A minibinder against a glyoxalase-like domain-containing protein

The starting design is an 89-residue, three-helix minibinder that lies across a loop-rich surface of its target, a glyoxalase-like domain-containing protein. All structures and binding effects here are computed, and none is measured.

Target sequence: MSAMTSHVRHITIDCADAYGLAQFWARVLDAPLSAEDSPGDPEALVEAPGAAVLFVRVDERKRTKNRVHLDIQPQDRSRDEEVERLLALGATLVGDHRRPNGRGWATLADPEGNEFCVECSAAERAALTGARLPVTADDVASAVRLAVDVLAGAPADRWDAPAGSLDWTCWETVEHLGDDLFAYAVQLGPRTPPLDREVPYRWAPERQGGPHNAVFADRAAGPGGLLATLEASGALLTSMVRTTPPEVRSYHGYGISDPEGFAAMGVVETLVHTYDLAEGLGLDWSPSPALCDRVLARLFPDAPAGGDRWAVLLWATGRAALPDHPRRTSWRWDGRPREEGQTASSAG

Starting binder sequence: MFLLFPNMSPEEQAIFQQAMQELAEQARAEPPHFTPISRKRIRAALEALQQALEAEEEDEDGDEDEEERDARFRESNRDIAFLQRILYI

A model of the two together, with the target as the first chain:
């Protein structure tokens, strides 16, 4: 949700010893206490990435189980190792609901008896679920920057040549790519994004048979200007993905998608059209295999596992064959949101 | 809900309507049951619409309402842009 109303500024914990309890949580979260906090202060603050926890001294003691508690996920060790670390820091075990391989959770209490849960580590969750790493706004920015850097090396007189096997020139193909990134950003912009159509701005061609875009580059500004327009459209999509709540949904012709889906689609368009352009401009292009792997996992879940991830992406988008898979002539991506985890729904 | 030019042949109209219907069905389909439309079919639909638009632009003897003609051009440009976005991924 866009932040047009209230933000959660602090998670506040009433306590008997604000400084002492804050020291415990600072060590749990590997985060500093505020430099202004001292022993005996009636308040203390721990600022961790993604959470600001404020400890406030009160006269009233805890009498029952808290109705709100933190759930923490270890990032650098297994759940069981984290439980042992937290016990050594002064937590106590309240409930042991752990199962093998990171399944389940442990309920601990802090030194003042506030309950919290330790879940599986990030690594354990990924191993259990086969979970993919997400595609991010930074991936869009990185893909566009790398494409622009490569394309900036093109000979100035090659921009009117065909882009590989496309019916369009290299110039027009960059304009099309920029227009696609613009379109994806626009789909995330309305307060209630459309679920059954593209946002209805206008499209037109500059020439018969050319791309029908809303955005074109000024030809008089040359290839540098063209690449600046591509960068600008990439920045718009990056910004919209970064700021749009993940529960937002918007239309694409291959299925209603979410902000991560539009990021992944923008990355694929950038990588694959730069491949087409590199052929037409005589350039070398070899994008990061890790980035290719993330977009394959998000958009092409049935693509072959393993192998050269760039080669698999070219196969998935119909550009090339793989040794055991002929070139595709009928394909699509699936941009629909992924369900959390691979755990089957509980039996009744 | 797709606009059709009056100068499209029945075969071209069928190609375009079938492609747009299949794309709409794909937008709603869930795995594992979706079947991608052939890119050759998408290209045929795009070509039919482009040819109809060219013929409409060359018609100097139109006594059609300007607003109706403008609406068809806007819808055709939208449909062409949509098909290009699908085809030129």

The binder's third helix and tail make most of the contacts, running from the target's Trp203 and His212, past an acidic patch of Asp179, Asp180 and Glu198, to Tyr254 and Trp333. The region joining the first two helices rests on the target's loop from Ser330 to Arg336. This binder is our first working design, the best so far, against which a mutant is compared. In each swap, the residue changed is the binder's and its partners are the target's.

We begin with R39Q+E54Q+R85K. In helix 2, Arg39 rests on Trp331 and Glu54 hydrogen-bonds to Gln208, while Arg85 in helix 3 forms salt bridges with the acidic patch. In the prediction, this set seems to hurt binding badly, and no reliable bound structure emerges. Lysine keeps the charge but lacks arginine's broad, forked tip for bridging several carboxylates. That may matter, though the other swaps could also be responsible.

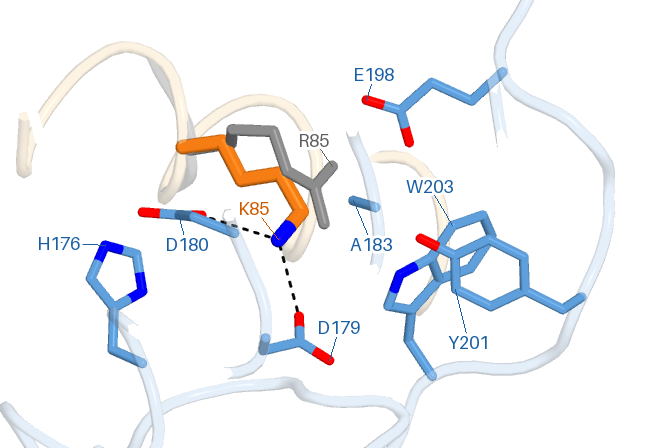
R85K near the target's Asp179, Asp180 and Glu198, with the old side chain gray, the new one orange and target residues blue. These views use one predicted model apiece and draw its polar contacts as dashes; the text counts only contacts that most of the models share.

The next mutant is A29V+I37L+R85F. Ala29, in helix 1, hydrogen-bonds through its backbone to Arg336, Ile37 in helix 2 grazes Ser330, and Arg85 pairs with the acidic patch. The combination is predicted to be very detrimental, and its placement is uncertain. Phenylalanine cannot form salt bridges, making it the natural suspect, but it is not tested alone.

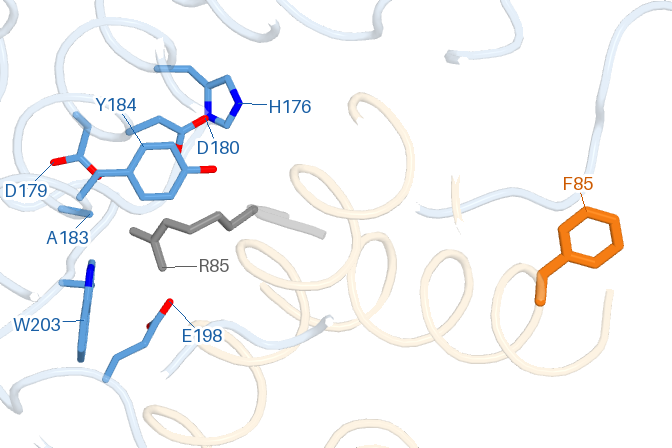
R85F, laid onto the earlier design's pose, near the target's Asp179, Asp180 and Glu198.

In A27L+E54D+F82Y, Ala27 of helix 1 lightly touches the loop from Tyr251 to Ile256, Glu54 bonds to Gln208, and Phe82 of helix 3 lies against Tyr251 and Gly253. The model suggests much lower affinity and cannot settle on a bound arrangement. Added bulk at 27 or 82 might crowd that loop, or the shorter aspartate might fall short of Gln208.

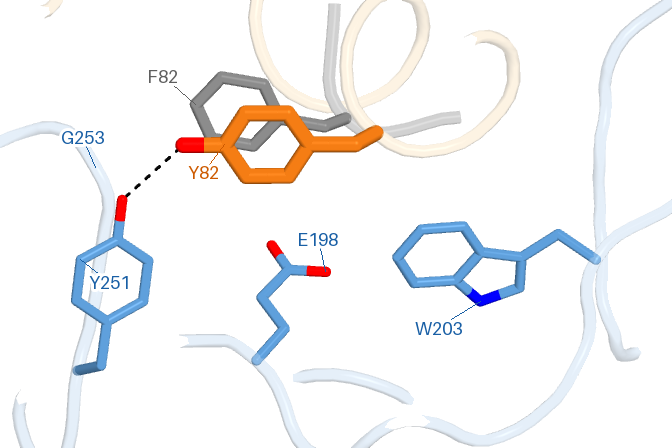
F82Y beside the target's Trp203, Tyr251 and Gly253.

R74E reverses a charge in helix 3, where Arg74 just brushes Arg202. The swap should make binding far weaker, and the complex is no longer predicted with confidence. The contacts do not explain this, since glutamate would seem the better neighbor for an arginine. One nearby charge can be a poor guide.

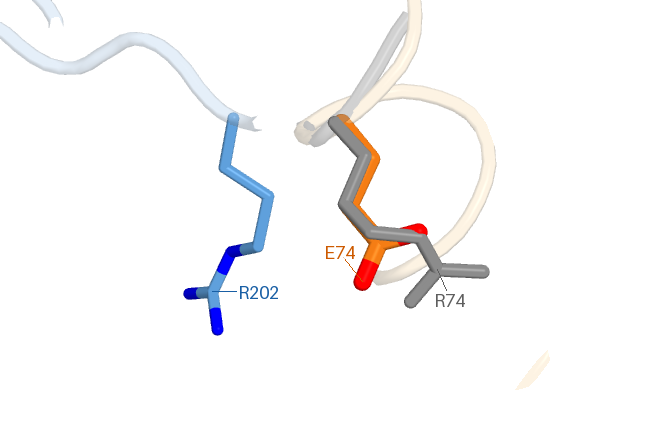
R74E next to the target's Arg202.

R78M+I80S+F82W also changes helix 3, where Arg78 lies against Trp203, Ile80 against His212, and Phe82 against Tyr251 and Gly253. It produces much looser predicted binding, without a dependable structure. Serine offers less nonpolar surface than isoleucine, methionine loses a charge that can favor aromatic rings, and tryptophan may be too large. Any of these could contribute.

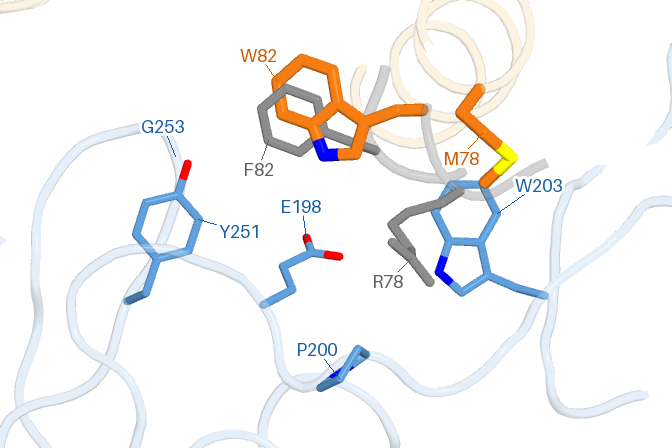
F82W and R78M with the target's Trp203, Tyr251 and Gly253.

E30G removes a side chain that leans on Arg336 from the loop after helix 1. Computed binding after this swap is stronger. Gly30 hardly reaches Arg336, the binder's Ala27 now packs on Tyr251, and its Gln26 loses a backbone hydrogen bond to Arg332. Glycine's flexibility may let the end of helix 1 settle differently. E30G enters the working design.

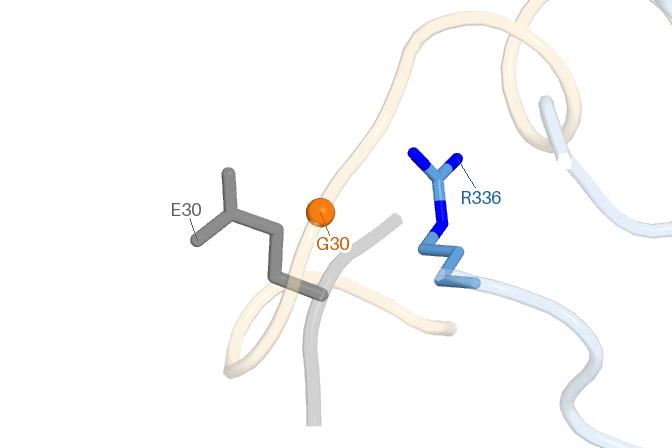
E30G beside the target's Arg336.

M1S changes the binder's first residue, which has no lasting contact with the target. As modelled, it seems to hurt binding and is set aside. Serine makes no steady contact either, so the interface offers no explanation.

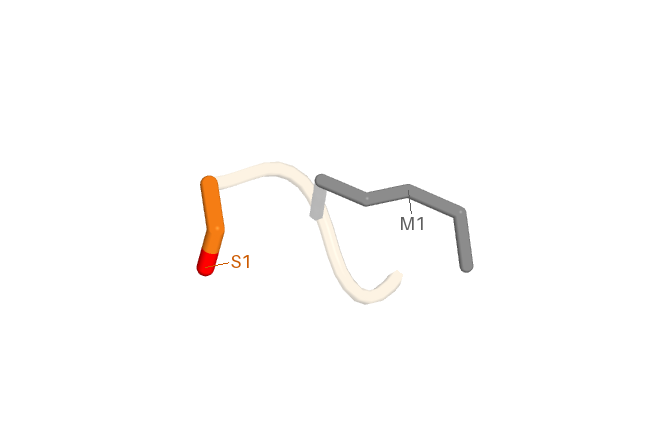
M1S, with no target residue close enough to draw.

Next comes E57H+N77Q+R85Y. Glu57 in helix 2 skims Gln208, Asn77 in helix 3 hydrogen-bonds to His212, and Arg85 still meets the acidic patch. The mutant is expected to be strongly detrimental, and the model cannot place it reliably. Glutamine may be too long for asparagine's hydrogen bond, and tyrosine has no positive charge. Losing Arg85 again accompanies a large predicted drop, though again alongside other swaps.

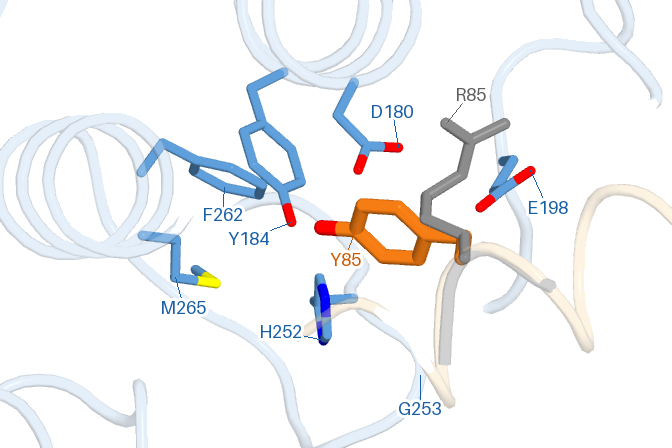
R85Y, laid onto the earlier design's pose, near the target's Asp180, Tyr184 and Glu198.

Q51K+E57I+I86M involves Gln51, which has no regular partner, Glu57 at the edge of Gln208, and Ile86, which packs on Gly253 and Tyr254 from the end of helix 3. The model suggests higher affinity than before. Lys51 and Ile57 make no steady contacts, whereas Met86 keeps the old packing, reaches His252 and hydrogen-bonds through its backbone to Tyr254. A longer, unbranched side chain may follow this loop more closely, although its share of the gain is not isolated. All three swaps are carried forward.

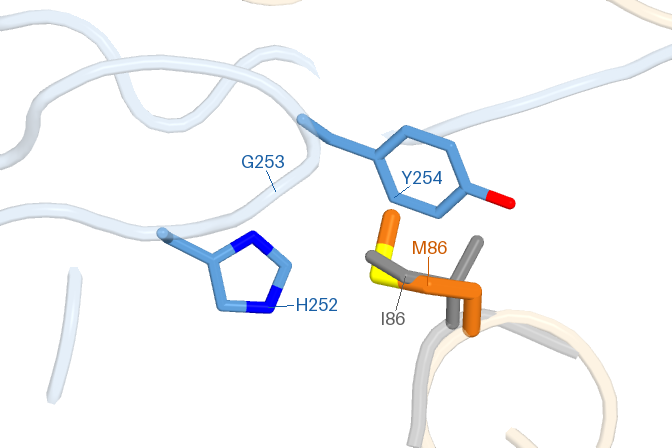
I86M against the target's His252, Gly253 and Tyr254.

E47K reverses the charge of Glu47, a helix 2 residue with no steady target contact. Adding it should leave binding about the same. Lysine finds no partner either, which probably explains the indifference, and the working design keeps Glu47.

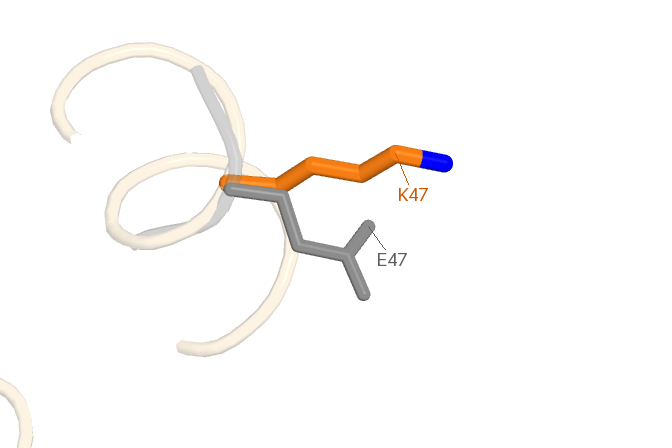
E47K, with no target residue near enough to show.

P36R replaces the proline that sits against Trp331 at the start of helix 2. It produces far looser binding in the prediction. Arg36 lands near the like-charged Arg332. Elsewhere, the binder's Gln26 and Ala27 gain contacts around Gly253 and Ile256, while its Tyr88 stops packing on His176. Charge repulsion and the loss of proline's rigidity are both plausible causes.

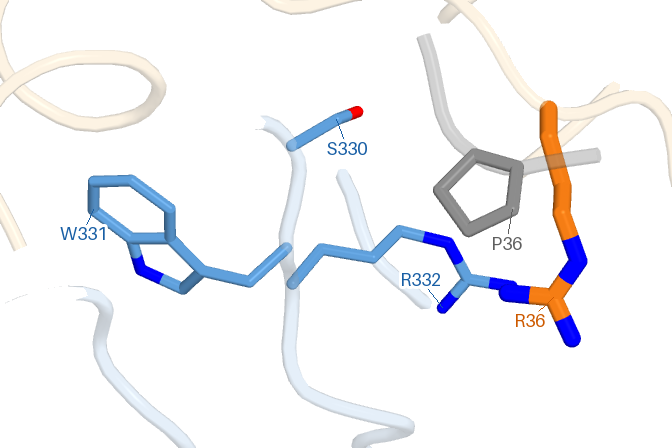
P36R near the target's Ser330, Trp331 and Arg332.

In A29L+I37M+E54K, Ala29 now has a backbone hydrogen bond to Arg332, Ile37 grazes Ser330 and Trp331, and Glu54 bonds to Gln208. Predicted binding after these swaps is stronger. Leu29 only brushes Arg336, Met37 has no steady contact, and Lys54 rests on Gln208 without the hydrogen bond.

The gains appear at other binder residues: Gln26 hydrogen-bonds to Arg332, Pro31 packs on Arg332, and Phe34 reaches Tyr254. Meanwhile, packing is lost from Pro36 and Arg39 to Trp331 and from Tyr88 to His176. The benefit may come from reseating the binder's first loop, with no single swap clearly responsible. The set joins the working design.

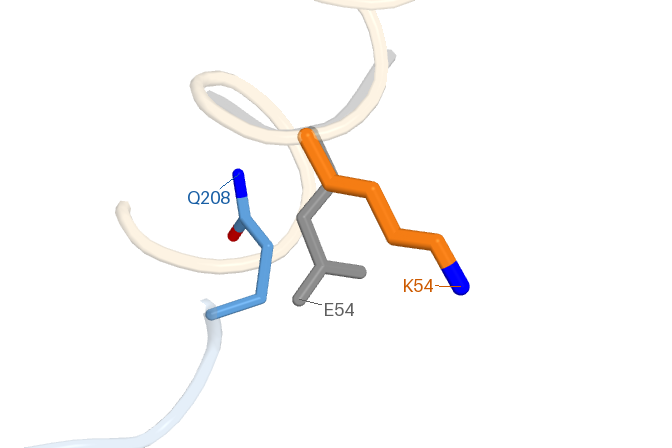
E54K beside the target's Gln208.

I57M alters Ile57, which now just reaches Gln208. In the model it seems to hurt binding severely. Met57 has no steady contact, and the binder loses the hydrogen bond from Gln26 to Arg332, the backbone bond from Arg28 to Arg336, and Pro31's packing on Arg332. These losses are far along the chain, suggesting a shift in the binder's shape or seating that local contacts do not explain.

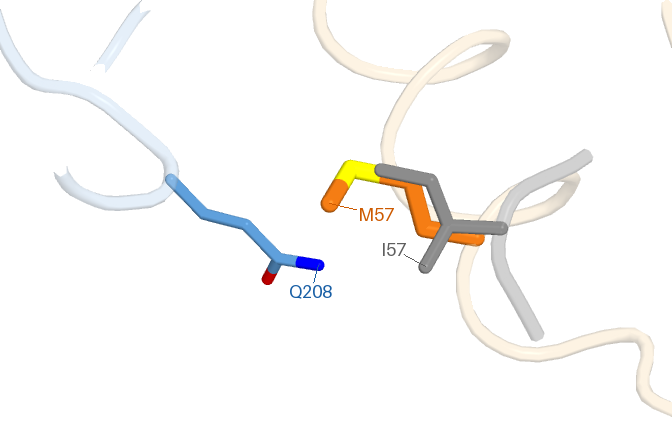
I57M near the target's Gln208.

F34L changes the loop residue whose ring packs against Tyr254, Ser330, Trp331 and Arg332. It is predicted to be highly detrimental. Leu34 makes only a backbone hydrogen bond to Arg332, and the binder's Gln26 and Arg28 lose their backbone bonds to Arg332 and Arg336. New packing of Arg39 on Trp331 and Tyr88 on Leu166 does not appear to compensate. Leucine is probably too small to span the two target loops as the flat ring does.

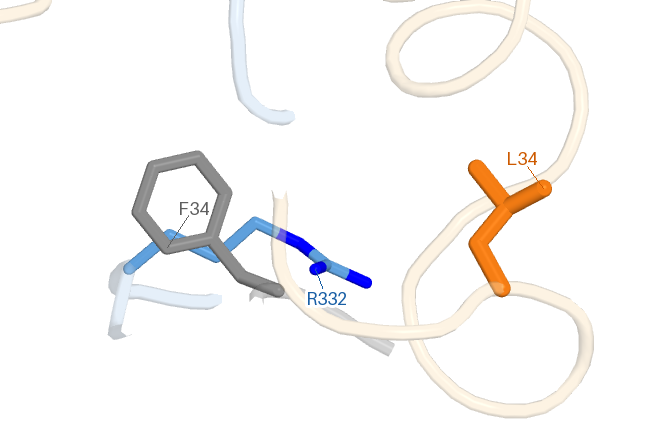
F34L near the target's Arg332, with the old binder laid onto the new pose.

The best design overall carries A29L+E30G+I37M+Q51K+E54K+E57I+I86M. Its interface is modelled with confidence, and its predicted binding is far better than that of the start.

Final binder sequence: MFLLFPNMSPEEQAIFQQAMQELAEQARLGPPHFTPMSRKRIRAALEALQKALKAEIEDEDGDEDEEERDARFRESNRDIAFLQRMLYI

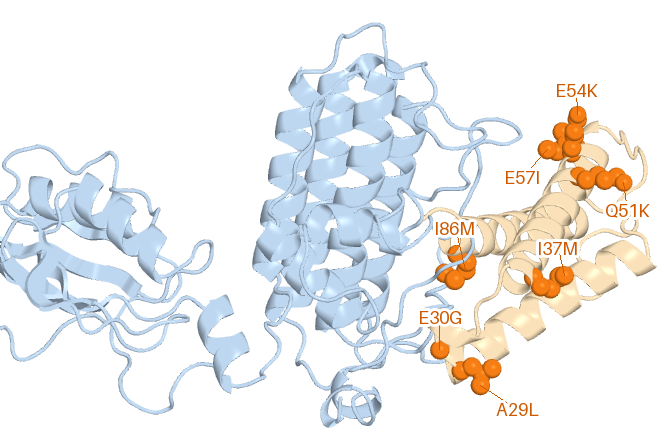
The whole final complex, with the target pale blue, the binder pale orange and side chains that differ from the start as orange spheres.

For this target, the predictions favor a binder anchored by helix 3 and its tail. Arg85 supplies positive charge to the acidic patch, and Asn77 and Gln84 provide hydrogen bonds around Trp203 and His212. Arg78, Ile80 and Ala81 pack against those same target rings. Phe82 and the flexible, nonpolar Met86 cover the loop from Tyr251 to Tyr254, while Tyr88 and Ile89 meet Trp168, Trp331 and Trp333. Support for these positions comes from modelled contacts and, for some, from combined swaps.

Single swaps give firmer guidance: the predictions favor an aromatic ring at 34, glycine at 30, proline at 36, isoleucine at 57 and arginine at 74. They argue against shrinking Phe34, placing arginine at 36 beside the target's Arg332, or making position 74 acidic, and they advise caution in replacing Arg85. Position 47 tolerates either charge, but positions 1 and 57 show that a residue with little or no target contact can still affect predicted binding.